Side-chain changes in a minibinder against a barnacle IAP repeat protein

The target was baculoviral IAP repeat-containing protein 5-like from Pollicipes pollicipes, possibly a single domain of it.

Target sequence: MELDMNRVESRIKSYKWWPIEDEPGCVCTIKKMAESGFFHCGGDDEPDLTRCFVCFKEMEGWEAEDNPMGARYHTKKCAFAKLGKPASELTKAEIVKLINFQQTERLRMLCEQRAAEF

Starting binder sequence: QDEEIIEKFVDKYEKKLLKILYDEGDDDEDLFFDDDDDDDLIEKSEKINQKLIKVAEKAIDEMKKKKLGPKSAKKFIPKLLERFPKVQDKIV

Computed backbone of the complex, before any changes:
């Protein structure tokens, strides 16, 4: 699942229902959301819930005027937010560094979970 | 005492992390050399990181077998994670 979300196309496909896009002047279109690192993970209770594929911060309550490239929508340490550019503008080296950051964050969360289960 | 045990685990598993790069030089090279596609670089990074995760999981399992408690795990995990950038930086 996480490996699929490393690709913009997969993040676009995750948006099964995104009625915000139909609002006039919408900034947070599906394409813009995906280019900003967000994939759709919401269900019935939280229909606009999204998550960054790099830092895993969850964001909801999106308004049409919101620009998803904003750094505040990511964790403080998010390597994607620090680059400050959409996924289509990333170099191969930058993408590899994002994946390295992502996997280290996933591992840290896993290790902390397992340490708590001792 | 616990600090010495933790440092031994970090040293042991740091060596295992570095082996992922060096043992594997020929095998890893074979996986990626003929492709210019962005997906190949991503796949290489993902494979190496999966191996790093497996090493870290093995370390946690060994700590459980030696009955090192959650305080030791909380000290060990950050020290081990400090070593990942050394391996990851050599990918790019």

All structures and binding effects described here were inferred by computation, not observed in experiments.

Trial 1 introduced D39N and I53F into the binder's third helix. Asp39 had made no steady contact with the target, while Ile53 lay against the target's Leu107. The predicted interface was better than that of the starting design, and the variant became the parent, the design on which further mutations were made. Phe53 reached both Leu107 and Leu110 of the target, Asn39 grazed its Arg7, and the binder's Glu46 gained a salt bridge to that arginine. The broad ring plausibly covered the leucines more fully, although the two mutations could not be credited separately.

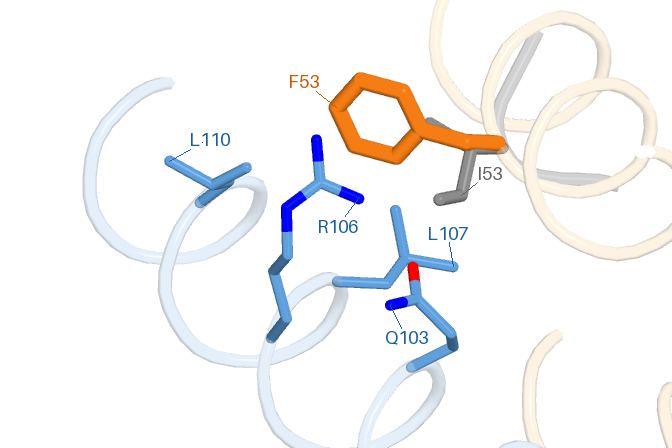
I53F beside the target's Gln103, Arg106, Leu107 and Leu110, with the old side chain in gray, the new one in orange and the target's residues in blue. Dashes in these pictures mark polar contacts in a single prediction; the description keeps to bonds found in a majority of the models.

Trial 2 combined D37R and E46R. The binder's Asp37 sat in a loop without lasting target contact, whereas Glu46 formed a hydrogen bond to the target's Asn6 and the salt bridge to Arg7. According to the model, the pair impaired recognition, and the parent was kept. Neither new arginine engaged the target steadily. Reversing the charge at position 46 probably replaced attraction to Arg7 with repulsion.

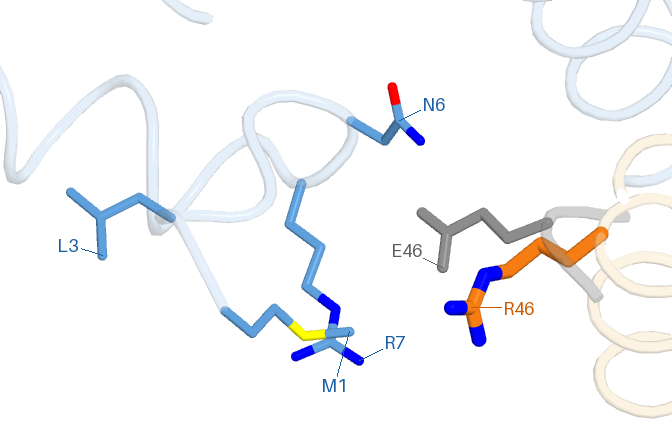
E46R with the target's Met1, Leu3, Asn6 and Arg7.

Trial 3 paired E43D with I60E, both in the third helix. Glu43 had only brushed the target's Arg7, while Ile60 rested on its Cys111 and Phe118. With these mutations, binding was predicted to weaken greatly. The variant could not be placed reliably on the target. A carboxylate is costly to bury against nonpolar groups, which made Glu60 the likelier cause, though it was not tested alone.

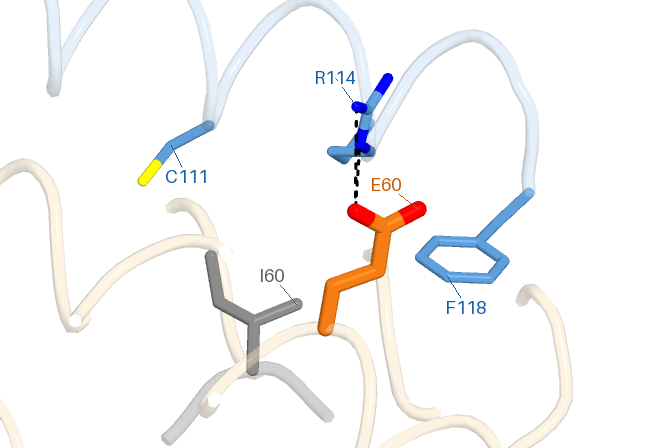
I60E with the target's Cys111, Arg114 and Phe118.

Trial 4 made E46L and I91L. Glu46 had held the target's Asn6 and Arg7, and Ile91, in the binder's fourth helix, touched the target's Val96. In this model, the binder appeared no better or worse at binding, and the parent stayed. Leu91 kept the Val96 contact, while Leu46 lay against the target's Ile99 and Gln103 instead. New nonpolar packing may have offset the lost polar bonds.

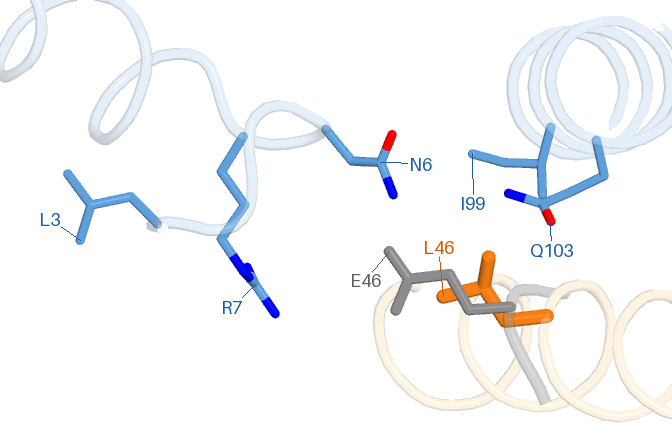
E46L with the target's Asn6, Arg7, Ile99 and Gln103.

Trial 5 tested F84K alone. Phe84, in the binder's fourth helix, had leaned on the target's Leu107. The computed interface was far worse than the parent's, and no dependable bound arrangement emerged. Lysine replaced a broad hydrophobic ring with a flexible, charged chain, which probably suited the surface around Leu107 poorly and may also have loosened the binder's own core.

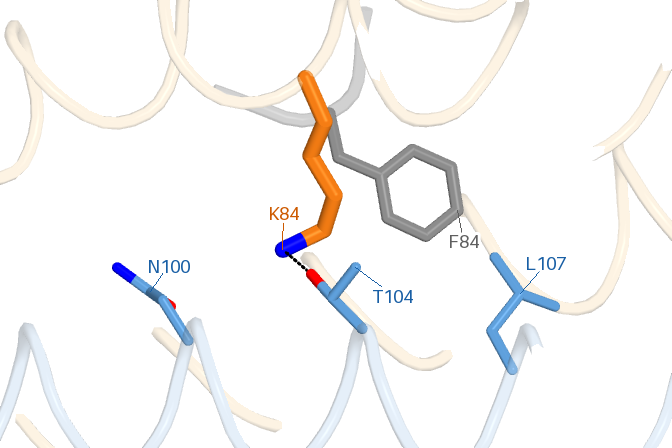
F84K with the target's Asn100, Thr104 and Leu107.

Trial 6 brought together D38S and E46P. Asp38 had contacted the target's Ile95, and Glu46 its Asn6 and Arg7. By the model's account, recognition was severely impaired, leaving the binder's position uncertain. Proline lacks the amide hydrogen needed within a helix, so it may have distorted the third helix as well as removing the glutamate's bonds. The serine's share was unknown.

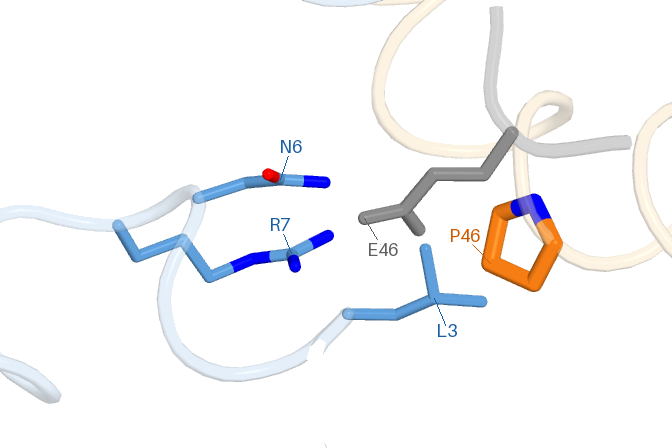
E46P, with the variant laid onto the parent's pose, near the target's Leu3, Asn6 and Arg7.

Trial 7 made the single mutation L81I in the fourth helix, where Leu81 met the target's Leu107 and Arg108. Binding was expected to stay about the same, and the mutation was not adopted. Ile81 touched the same residues, although the binder's Gln88 lost its hydrogen bond to the backbone of the target's Asn100. Either branched hydrophobic side chain seemed to serve here.

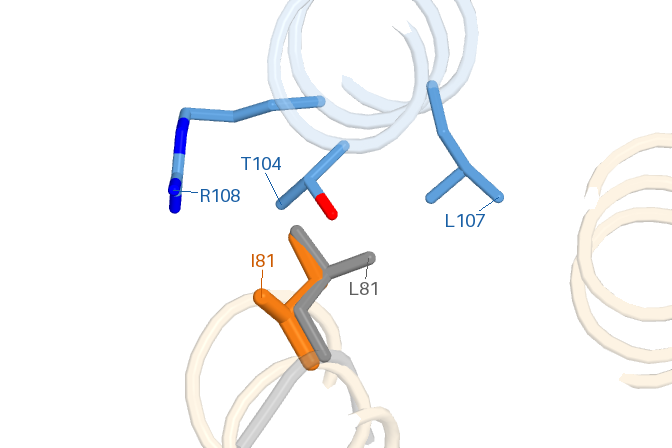
L81I with the target's Thr104, Leu107 and Arg108.

Trial 8 combined I42L and Q88D. Ile42 had nestled among the target's Asn6, Arg7, Ile95 and Ile99, while Gln88 was hydrogen-bonded to its Asn100 and Thr104. The modelled binder appeared much worse at binding and had no well-defined position on the target. Aspartate is shorter than glutamine and its side chain cannot donate a hydrogen bond, so it probably could not sustain that network. The altered branching at position 42 may also have mattered.

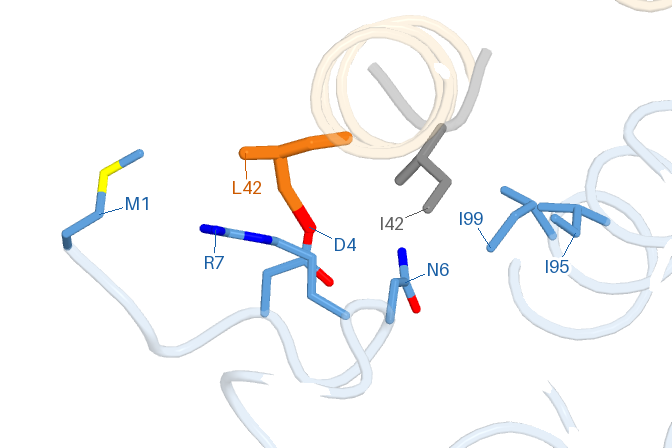
I42L with the target's Asn6, Arg7, Ile95 and Ile99.

Trial 9 introduced F53Y and L68V. Phe53 had covered the target's Leu107 and Leu110, and Leu68, in a binder loop, made only a glancing contact with the target's Phe118. The predicted interface was worse than the parent's, with no trustworthy placement. Tyrosine's hydroxyl may have lacked room or a polar partner beside the leucines, though the loop mutation could have contributed.

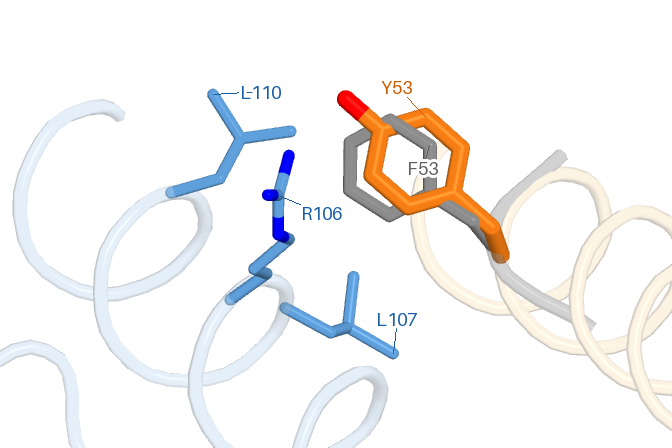
F53Y with the target's Arg106, Leu107 and Leu110.

Trial 10 paired I60V with Q88Y. Ile60 had touched the target's Cys111 and Phe118, and Gln88 had bonded to its Asn100 and Thr104. The model indicated a large loss of recognition and settled on no clear complex. A bulky, rigid tyrosine was unlikely to reproduce the bonding geometry of the glutamine amide, but its effect could not be separated from that of Val60.

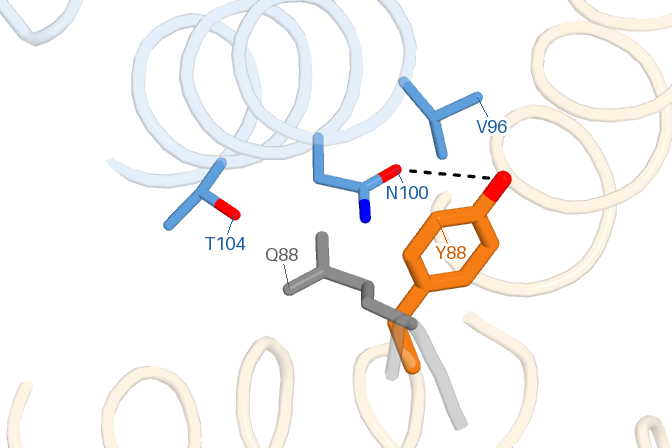
Q88Y with the target's Val96, Asn100 and Thr104.

Trial 11 made L41E and F53V in the third helix. Leu41 had lain against the target's Lys92 and Val96, and Phe53 against its Leu107 and Leu110. Binding was predicted to weaken sharply, and the variant found no reliable fit. Valine probably left the leucines partly uncovered, while glutamate brought a charge close to Val96. Either could have accounted for the loss.

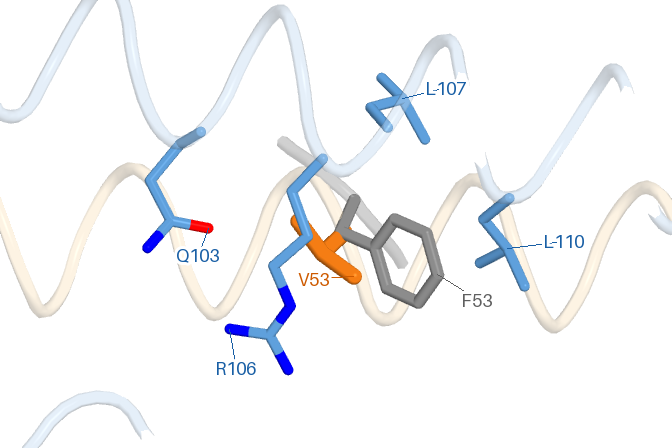
F53V with the target's Gln103, Arg106, Leu107 and Leu110.

Trial 12 combined F53Y with K64R. Phe53 had spanned the target's Leu107 and Leu110, and the binder's Lys64 rested on the target's Phe118. In the model, the binder appeared worse at binding, and its placement was unresolved. Tyr53 had now accompanied a decline with two different partner mutations, which strengthened the suspicion against the hydroxyl without proving it.

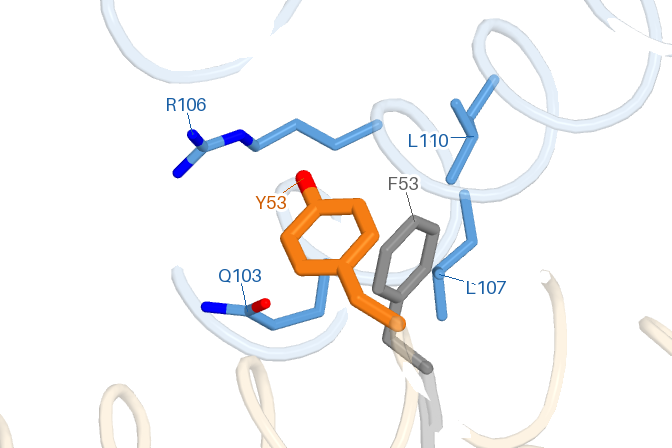
F53Y with the target's Gln103, Arg106, Leu107 and Leu110.

Trial 13 introduced N49F and L68M. Asn49, in the third helix, had formed a hydrogen bond to the target's Asn100 and touched its Gln103, while Leu68 skimmed its Phe118. The computed interface was worse than the parent's. Met68 remained marginal, and Phe49 contacted Asn100 and Gln103 without the hydrogen bond. The binder's Glu46 also lost its salt bridge, and Gln88 lost a backbone bond to Asn100. The ring apparently filled the space but disturbed the polar pairing around it.

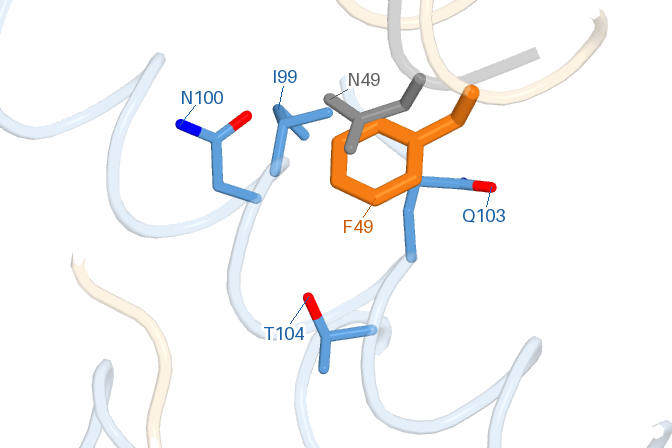
N49F with the target's Ile99, Asn100, Gln103 and Thr104.

Trial 14 tested N49L alone, replacing the same partner of the target's Asn100 and Gln103. According to the model, recognition was greatly impaired, and no credible bound arrangement was found. Leucine resembles asparagine in size, so the missing amide was the likely cause. The contacts did not explain why the Phe49 variant had suffered less.

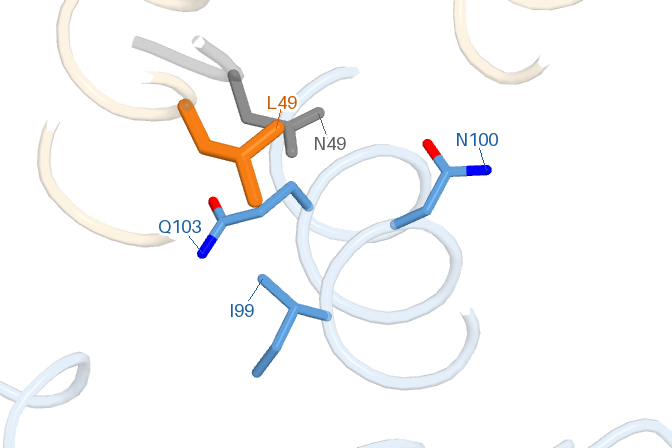
N49L with the target's Ile99, Asn100 and Gln103.

Trial 15 paired L41V with I60L. Leu41 had contacted the target's Lys92 and Val96, and Ile60 its Cys111 and Phe118. Binding was predicted to improve greatly, and this variant became the parent. Both new residues kept their predecessors' partners. Elsewhere, the binder's Glu57 came against the target's Arg114 and its Ile77 against the target's Glu112, while Gln88 lost its bond to the Asn100 backbone. Subtle reshaping may have seated the helices better, but these contacts did not explain so large a gain or show which mutation supplied it.

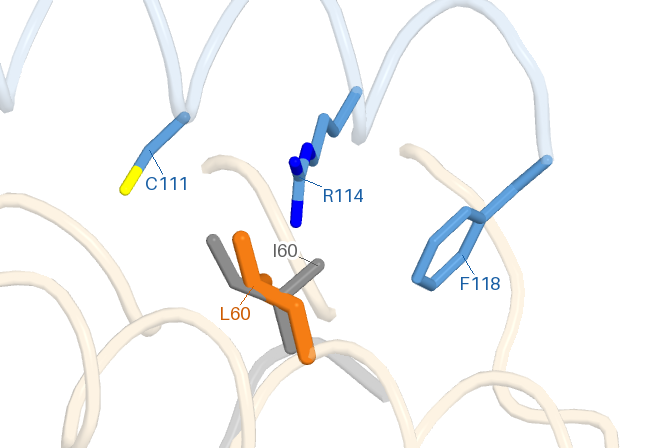
I60L with the target's Cys111, Arg114 and Phe118.

Trial 16 made L60A alone, shortening the side chain that lay on the target's Cys111 and Phe118. In this model, the binder appeared better at binding, and the variant became the parent. Ala60 only grazed the target's Cys111 and Arg114. However, the binder's Asp61 gained a salt bridge to Arg114, Phe53 reached the target's Arg106, and Glu57 shifted its packing from Arg114 to Leu110, while some packing on the target's Ile95 and Ala115 was lost. A small side chain that favors helices may have let its neighbors settle more productively.

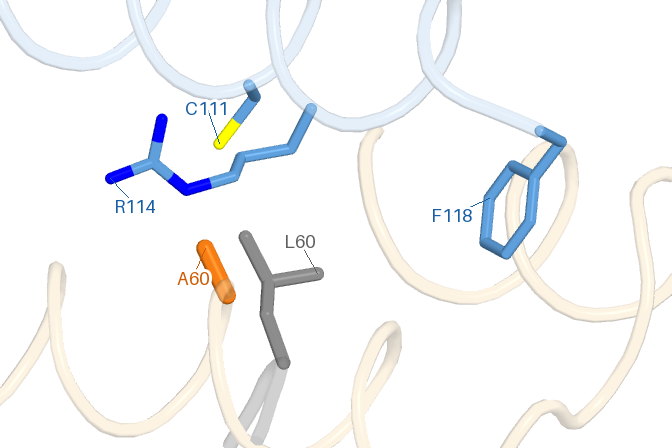
L60A with the target's Cys111, Arg114 and Phe118.

Trial 17 combined E46L with L68G. Glu46 had bonded to the target's Asn6 and Arg7, and Leu68 by now had no steady target contact. The predicted interface was far worse than the parent's. Leu46 again lay on the target's Ile99 and Gln103, and Gly68 made no lasting contact. The binder's Asp38 gained a salt bridge to the target's Lys92, but Lys64 lost one to the target's Glu117, and Phe53 left Arg106. Since Leu46 had been tolerated in trial 4, glycine may have loosened the binder's loop, or this parent may have depended more on Glu46.

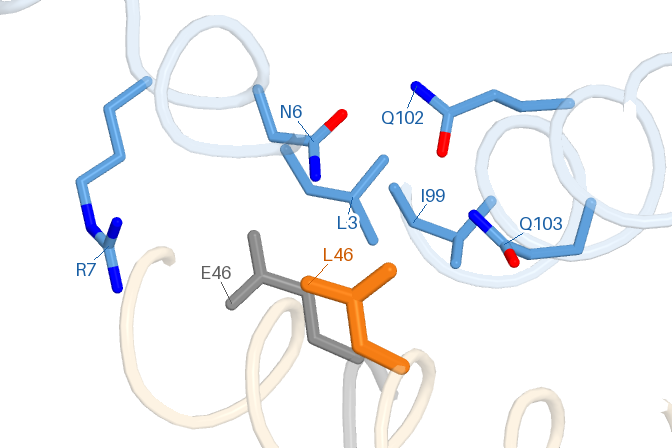
E46L with the target's Asn6, Arg7, Ile99 and Gln103.

The best design was that of trial 16, which carried D39N, L41V, I53F and I60A relative to the start. It was predicted to bind far better than the starting design, and its interface was modelled with confidence.

Final binder sequence: QDEEIIEKFVDKYEKKLLKILYDEGDDDEDLFFDDDDDNDVIEKSEKINQKLFKVAEKAADEMKKKKLGPKSAKKFIPKLLERFPKVQDKIV

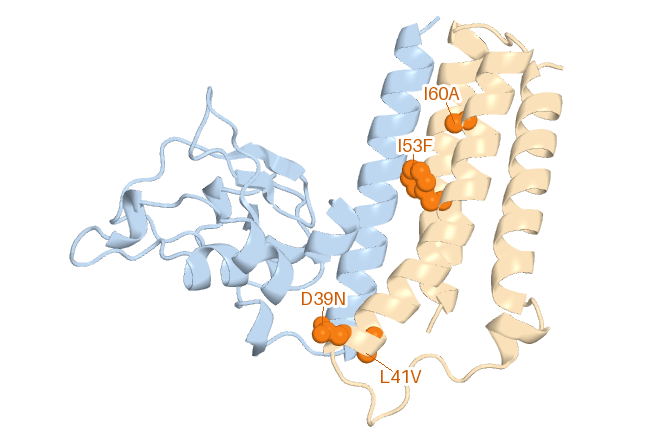
The final complex, with the target in pale blue, the binder in pale orange and the side chains that differ from the start as orange spheres.

The predictions favored a binder whose third and fourth helices followed the target's long C-terminal helix and matched its chemistry. The target's Leu107 and Leu110 called for hydrophobic cover, supplied by Phe53, Phe84 and either leucine or isoleucine at binder position 81. The target's Asn100 and Thor104 region called for amides, supplied by Asn49 and Gln88. Toward one end, the binder's Val41 and Ile42 covered the target's Ile95 and Ile99, while Glu46 paired with its Asn6 and Arg7. Toward the other, the computed optimum among the residues tried at position 60 was alanine, flanked by Glu57 and Asp61 pairing with the target's Arg114, and by Lys64 pairing with its Glu117.

The clearest changes to avoid, each tested alone in the model, were lysine at binder position 84 and leucine at 49. Paired mutations also argued, less conclusively, against tyrosine or valine at 53, aspartate or tyrosine at 88, glutamate at 41 or 60, arginine or proline at 46, and glycine at 68.